Substitutions in a minibinder against the ferric uptake regulator

The target, a ferric uptake regulator of the Fur family: MANYKTEQRKQLVAFLQENPDKQFSAKQIADCLSDSSVSLSAVYRNLTYLQDKGRINRFTKEGSREFFYQYIHLDDCRNCIHMNCIKCGETVHMNAGIADRMLDDILRIDGFQIKKEKSVIYGICKNCI

The starting design, a helical minibinder of 74 residues: QSFDELIRLFEAGYSDEELREALRQMDVDEEDRELMELLIEYMSPDLSDEELDRLQARLDRKIEEYEARKAAQQ

The site runs from the target's N-terminal Y4 and K5, across a helix bearing S41, Y44, R45 and T48, to a strand-and-loop patch formed by R58, R65, F67 and Y69. Binder helix 1 lies against that patch and target Y44, helix 3 meets the central helix, and helix 4 reaches the target's N-terminal region, S39 and S41. The structures here are computed, so every effect on binding is a prediction rather than a measurement.

1. The first variant carries E11→M in helix 1. The glutamate rests against target Y44 and F67, hydrogen-bonds to Y69 and makes a backbone hydrogen bond to R58. Predicted affinity is essentially unchanged, and the starting design stays. Methionine touches only target T48, so this nonpolar contact may offset what is given up.

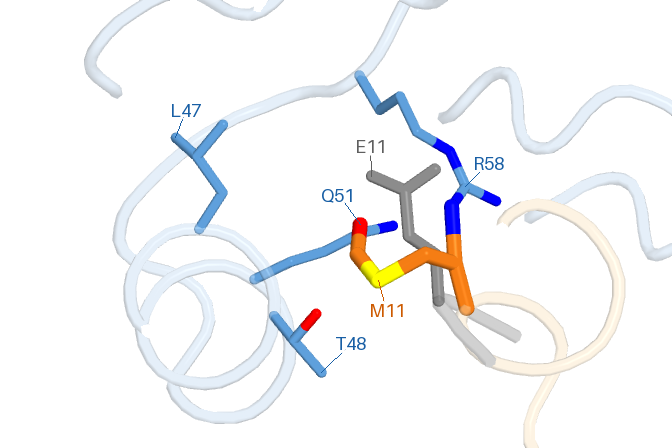
E11→M near target L47, T48, Q51 and R58, with the old binder laid onto the new pose, the old side chain gray, the new one orange and target residues blue. Here and below, any dashes link polar atoms that lie close in one sampled model; the text goes by what most predictions agree on, which may be fewer bonds.

2. D16→L changes a helix 2 residue that has no lasting contact with the target. The result is a predicted gain, and L16 is carried forward. Leucine does not engage the target either, and the salt bridge from binder D49 to target K5 disappears, so the contacts do not explain the gain.

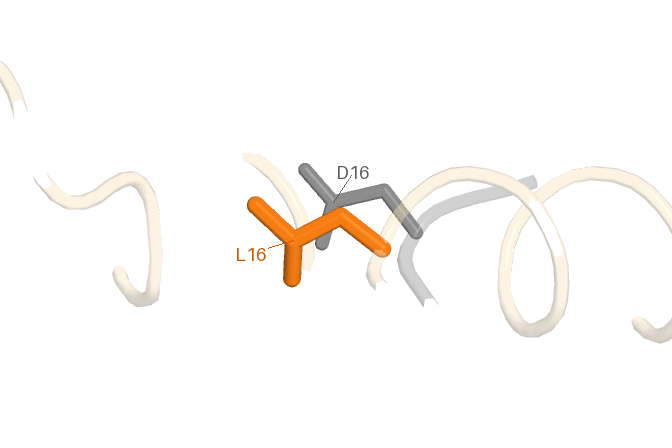
D16→L, with no target residue near enough to be drawn.

3. With L16 in place, E11→M again removes the glutamate that meets target Y44, R58, F67 and Y69. Predicted affinity is level with the best design so far, which keeps E11. This time methionine nestles among target Y44, L47, T48, F67 and Y69 and retains the backbone bond to R58, while binder Q56 picks up a hydrogen bond to target Y4. Extra hydrophobic contact plausibly compensates for the lost bond to target Y69.

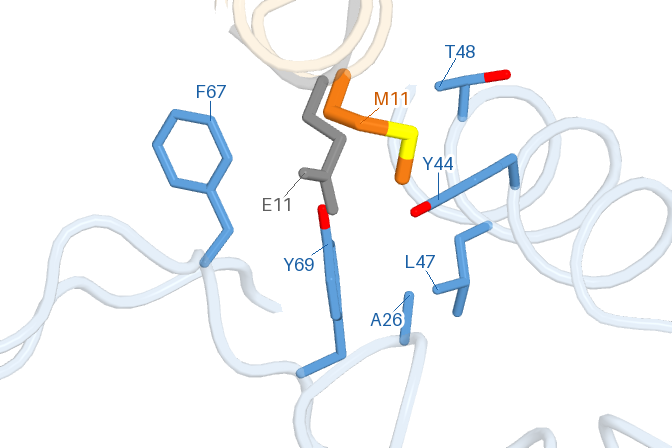
E11→M among target Y44, L47, T48, F67 and Y69.

4. R8→Y replaces a helix 1 arginine that leans on target F67 and hydrogen-bonds to the backbone of target R65, close to that residue's positive charge. The substitution is predicted to boost binding and is kept. Tyrosine lies against both target residues, and binder Q56 gains its hydrogen bond to target Y4. The ring probably suits the flat arginine and phenylalanine side chains while also relieving charge repulsion.

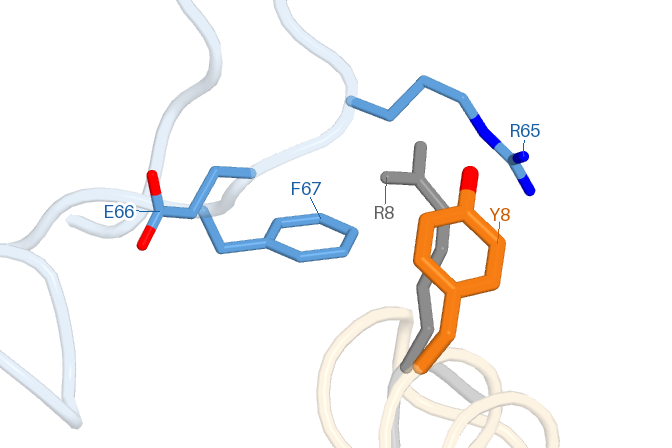
R8→Y beside target R65, E66 and F67.

5. In helix 4, Q56→E alters the glutamine that hydrogen-bonds to target Y4. There is no appreciable predicted change, so Q56 stays. Glutamate instead forms a salt bridge with target K5 and hydrogen bonds with target Q8 and S39, apparently an even trade of polar partners.

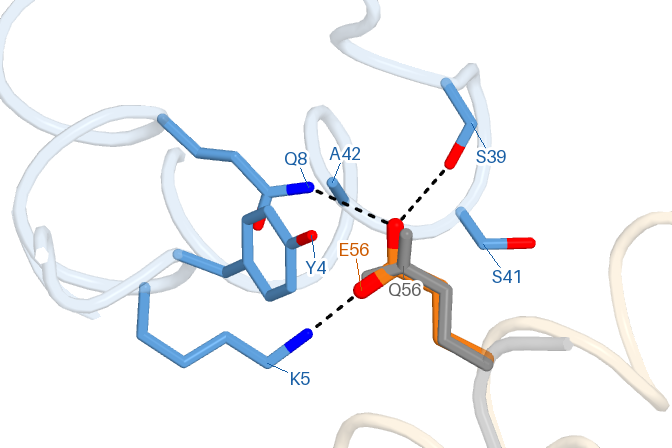
Q56→E with target Y4, K5, Q8 and S39.

6. This variant combines Y8→E and A68→E. Binder Y8 contacts target R65 and F67, whereas A68 in helix 4 has no steady partner on the target. Predicted affinity is far lower, and neither substitution is kept. The binder cannot be placed reliably, so there are no new contacts to read. Losing the ring seems the likelier cause, even with a charge that could attract target R65, but the two changes are not separated.

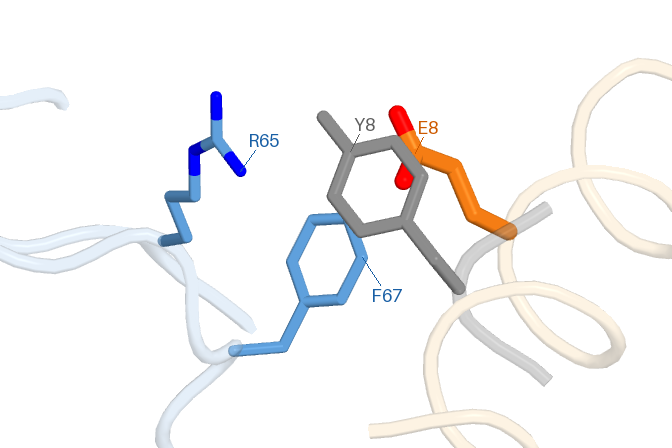
Y8→E beside target R65 and F67.

7. Y8→Q comes with A12→G, both in helix 1. The tyrosine lies on target R65 and F67, and the alanine touches F67 and makes a backbone hydrogen bond to target R58. A large predicted loss follows, and the pair is dropped. No dependable binding mode emerges. Both changes could strip contact from target F67, and glycine may loosen the helix, though their shares are unknown.

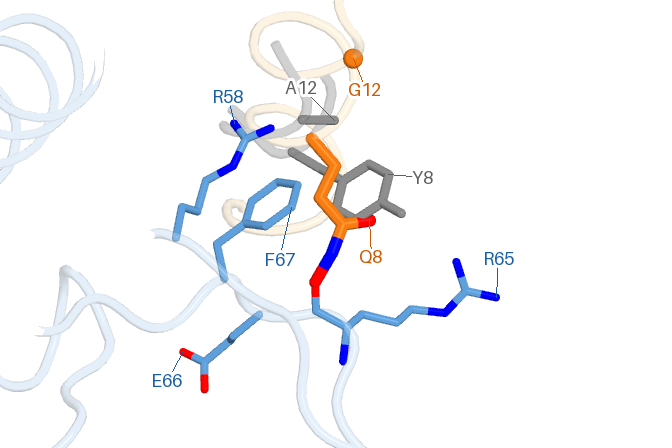
Y8→Q and A12→G near target R58, R65 and F67.

8. E11→N shortens the residue that contacts target Y44, R58, F67 and Y69. It is predicted to diminish binding sharply, so E11 remains. The geometry of the complex becomes uncertain. Since methionine is tolerated here, charge is unlikely to be the requirement; asparagine probably lacks the length to reach across the target's aromatic rings.

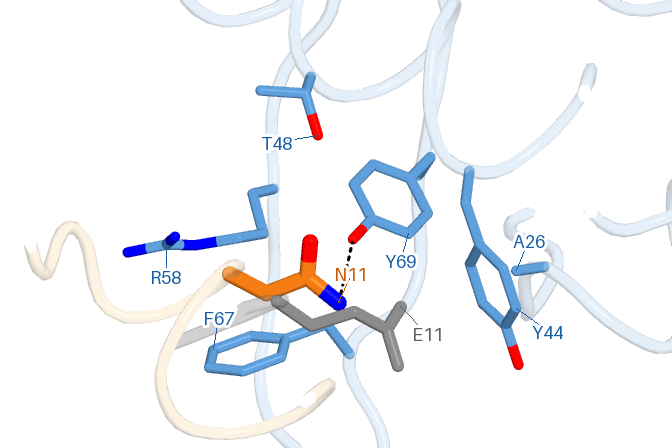
E11→N among target Y44, R58, F67 and Y69.

9. D49→V sits near the start of helix 4, where the aspartate now touches target A2. Predicted affinity is much lower, and the aspartate is retained. The variant has no well-defined position on the target. Such a modest contact hardly explains the loss, although a branched, nonpolar side chain may fit this helix end poorly.

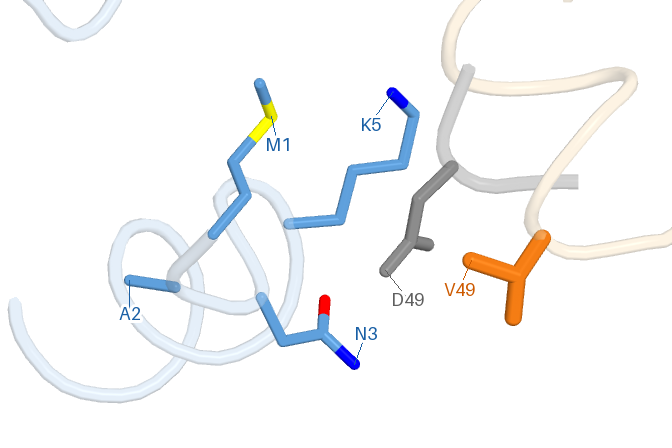
D49→V near target M1, A2, N3 and K5.

10. Y42→F removes a hydroxyl in helix 3, where the tyrosine rests on target S41 and R45 and its backbone hydrogen-bonds to R45. The predicted effect is neutral, and Y42 stays. Phenylalanine preserves these contacts, suggesting that the hydroxyl adds little. Elsewhere, binder K70 comes close to the like charge of target K27.

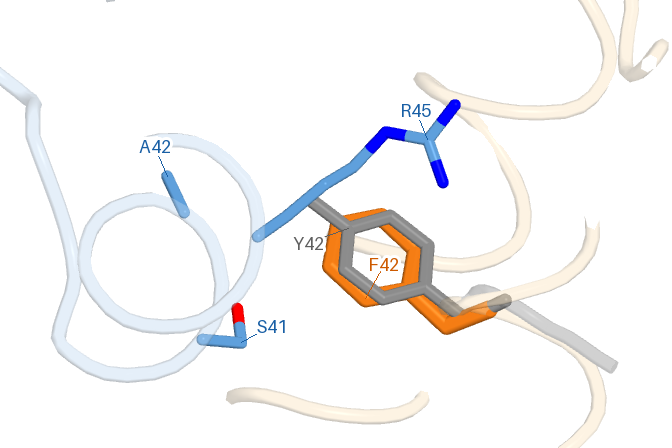
Y42→F against target S41, A42 and R45.

11. I7→D replaces a helix 1 isoleucine that lies against target Y44. This brings a large predicted loss and is set aside. The model no longer settles on a trustworthy arrangement, probably because a short, charged group is costly to bury where a hydrophobic side chain covered the ring.

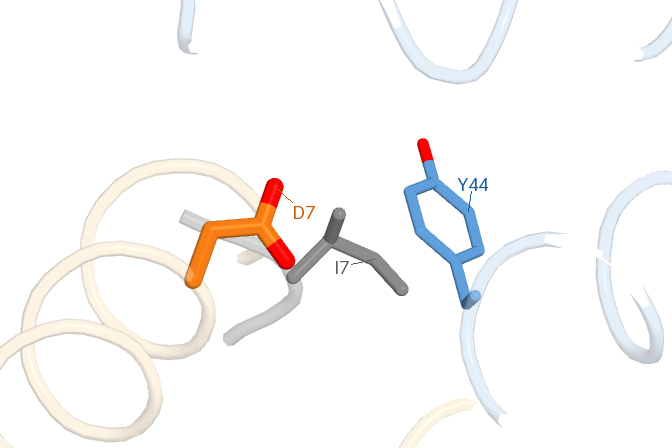
I7→D beside target Y44, with the variant laid onto the earlier design's pose.

12. Y8→Q is paired with L52→D. Binder Y8 meets target R65 and F67, while L52 in helix 4 sits against target K5 and R45. Together they are predicted to diminish binding greatly, and both are discarded. No reliable contacts can be assigned. Leucine may be using the nonpolar stems of those basic side chains, which aspartate would match poorly, but the missing ring could also account for the result.

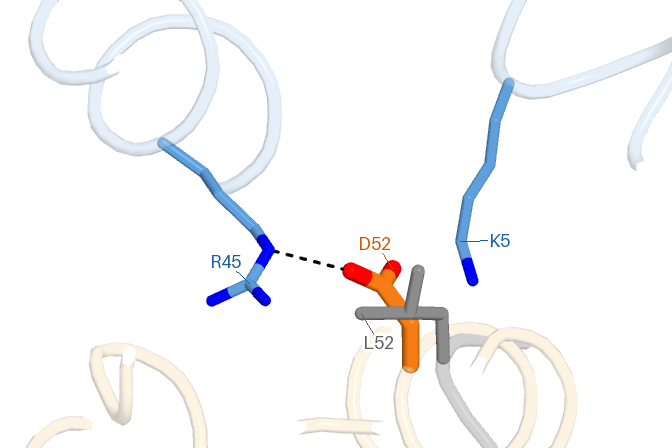
L52→D near target K5 and R45.

13. L39→F in helix 3 accompanies D53→S in helix 4. The leucine makes no persistent target contact, and the aspartate touches target Y4. Predicted affinity is higher, making this the best design so far. Binder F39 only grazes target Y44, and S53 still touches target Y4. Binder D49 and L52 now also meet that tyrosine, and the backbone of binder L47 hydrogen-bonds to target K5. A closer fit around the target's N-terminus may be responsible, though neither substitution can be credited alone.

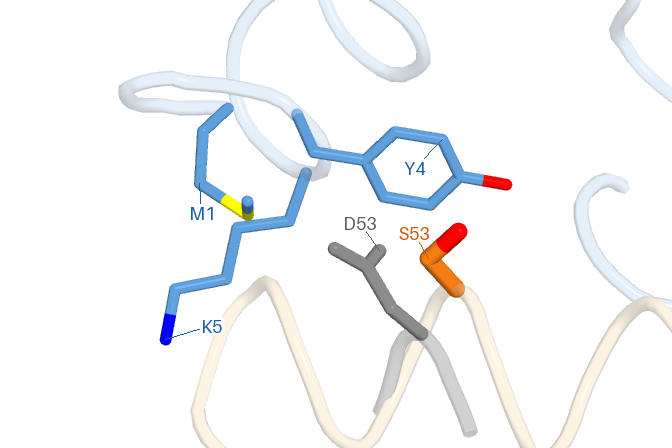
D53→S with target M1, Y4 and K5.

14. D49→P and S53→A both alter helix 4. The aspartate contacts target N3 and Y4 and hydrogen-bonds to the Y4 backbone, and the serine touches the same tyrosine. The pair gives a predicted loss and is not kept. Proline shifts to target M1, while alanine stays against target Y4. Binder L47 loses its bond to target K5, although binder F39 settles onto target Y44. The lost hydrogen bonds point toward the proline, without isolating it.

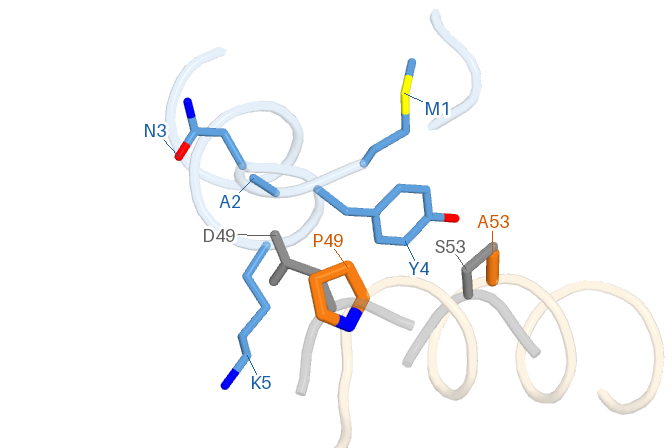
D49→P and S53→A along target M1, A2, N3, Y4 and K5.

15. S53→K puts a long, basic side chain where serine touches target Y4. Predicted affinity holds steady, and S53 remains. Lysine makes the same contact, as aspartate and alanine do, so the position appears undemanding.

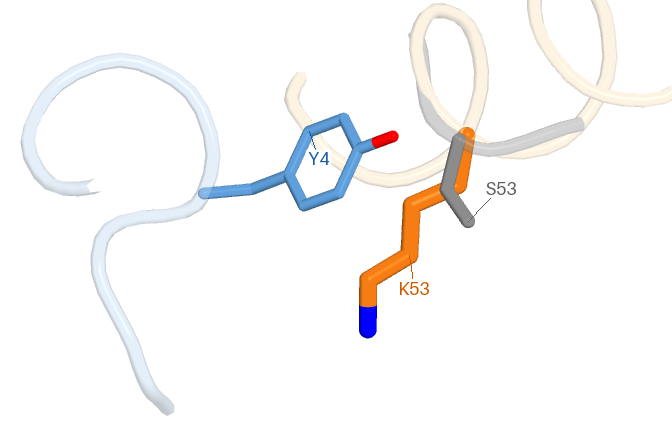
S53→K beside target Y4.

16. Y8→W enlarges the ring that contacts target R65 and F67. Neither a gain nor a loss is predicted, and tyrosine stays. Tryptophan keeps both partners and adds a hydrogen bond to the target R65 backbone, while binder M43 loses contact with target Y44. Either aromatic residue seems able to cover this patch.

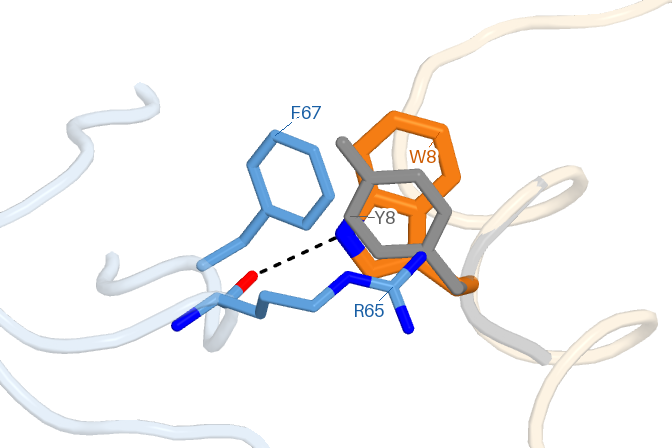
Y8→W against target R65 and F67.

17. Y8→E is combined with Q56→R. The tyrosine lies on target R65 and F67, and the glutamine now hydrogen-bonds to target Y4, Q8 and S39. The predicted loss is large, and neither is carried forward. The binder's placement is too uncertain to interpret. Arginine might crowd the polar site or repel target K5, but removal of the ring is an equally available explanation.

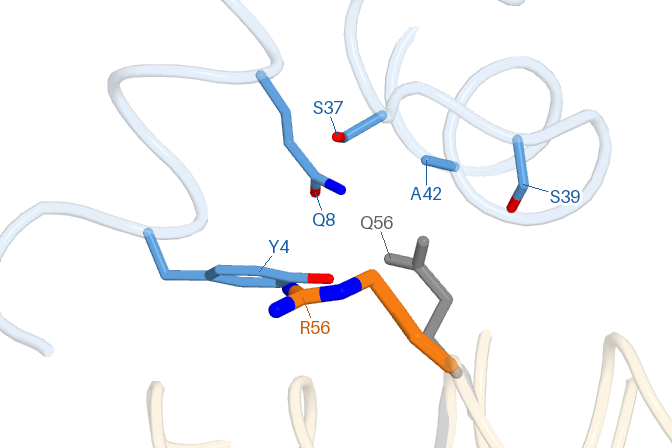
Q56→R near target Y4, Q8, S37 and S39, with the variant laid onto the earlier design's pose.

18. E11→N and D49→H change separate parts of the interface: the glutamate meets target Y44, R58, F67 and Y69, and the aspartate meets target N3 and Y4. Predicted affinity is far lower, leaving the best design so far unchanged. No convincing complex is modeled. Because E11→N already causes a large predicted loss alone, this says little about histidine.

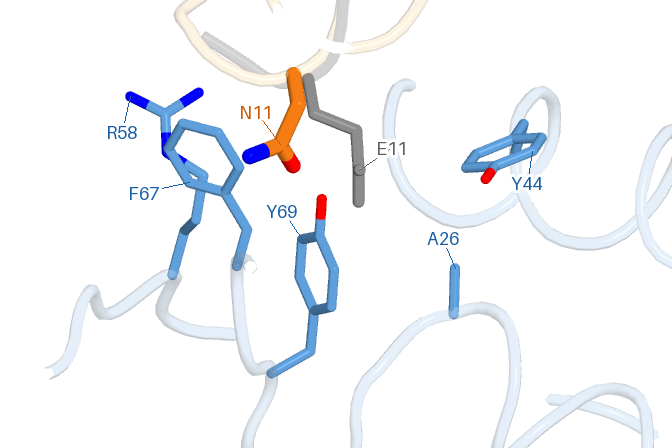
E11→N among target Y44, R58, F67 and Y69, with the variant laid onto the earlier design's pose.

19. Y42→F is made with F39 and S53 present, where the tyrosine touches target S41, A42 and R45 and bonds to R45 through its backbone. Predicted binding is about the same, so Y42 is retained. Phenylalanine reproduces those contacts, again suggesting a dispensable hydroxyl. Binder F39 gains contact with target Y44 as binder S53 loses contact with target Y4.

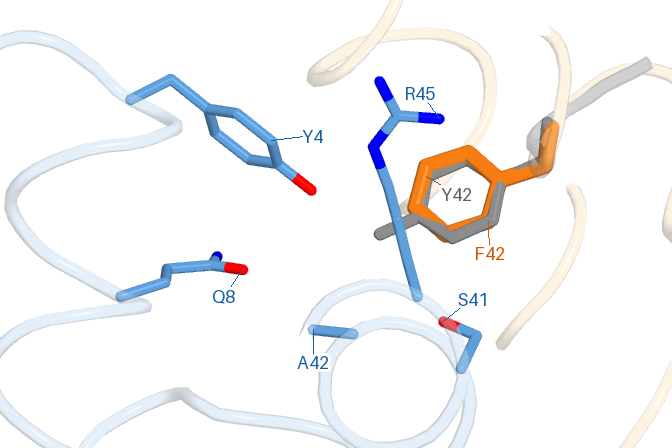
Y42→F with target S41, A42 and R45.

The best design overall is variant 13, which carries R8→Y, D16→L, L39→F and D53→S. Its predicted affinity is far higher than that of the start, and its interface is modeled with confidence.

Its sequence: QSFDELIYLFEAGYSLEELREALRQMDVDEEDRELMELFIEYMSPDLSDEELSRLQARLDRKIEEYEARKAAQQ

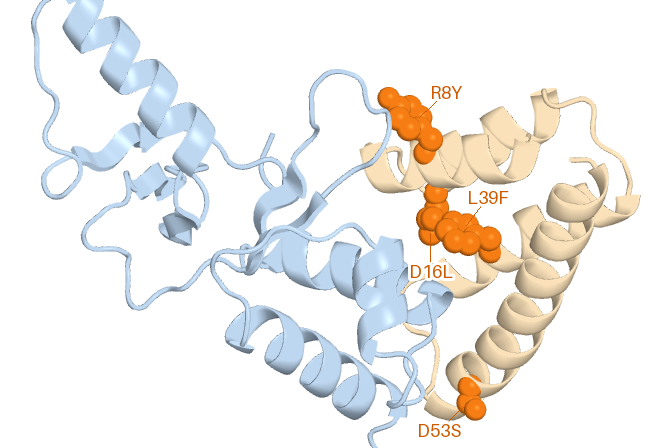
The whole final complex, with the target pale blue, the binder pale orange and side chains that differ from the start as orange spheres.

The predictions favor a binder whose helix 1 covers target Y44, R65, F67 and Y69 with a hydrophobic residue at position 7, tyrosine or tryptophan at 8, and a long side chain such as glutamate or methionine at 11. In the middle, tyrosine or phenylalanine at binder position 42 sits against target S41 and R45, with binder M43 and L52 adding nonpolar contact around that arginine. Along helix 4, they favor aspartate at 49 beside the target's N-terminus and glutamine or glutamate at 56 for hydrogen bonding, while 53 accepts serine or lysine. Binder L16 is favored for reasons the contacts leave open, and the predicted benefit of F39 and S53 is established only for the pair.

The clearest things to avoid in the binder are aspartate at 7, asparagine at 11 and valine at 49, and arginine at 8 is less favored than tyrosine. Glutamate or glutamine at 8 also accompanies a large predicted loss each time, though always alongside another substitution. Despite the site's many basic residues, added negative charge brings no predicted gain in these variants, and the models favor keeping its aromatic and nonpolar surfaces covered.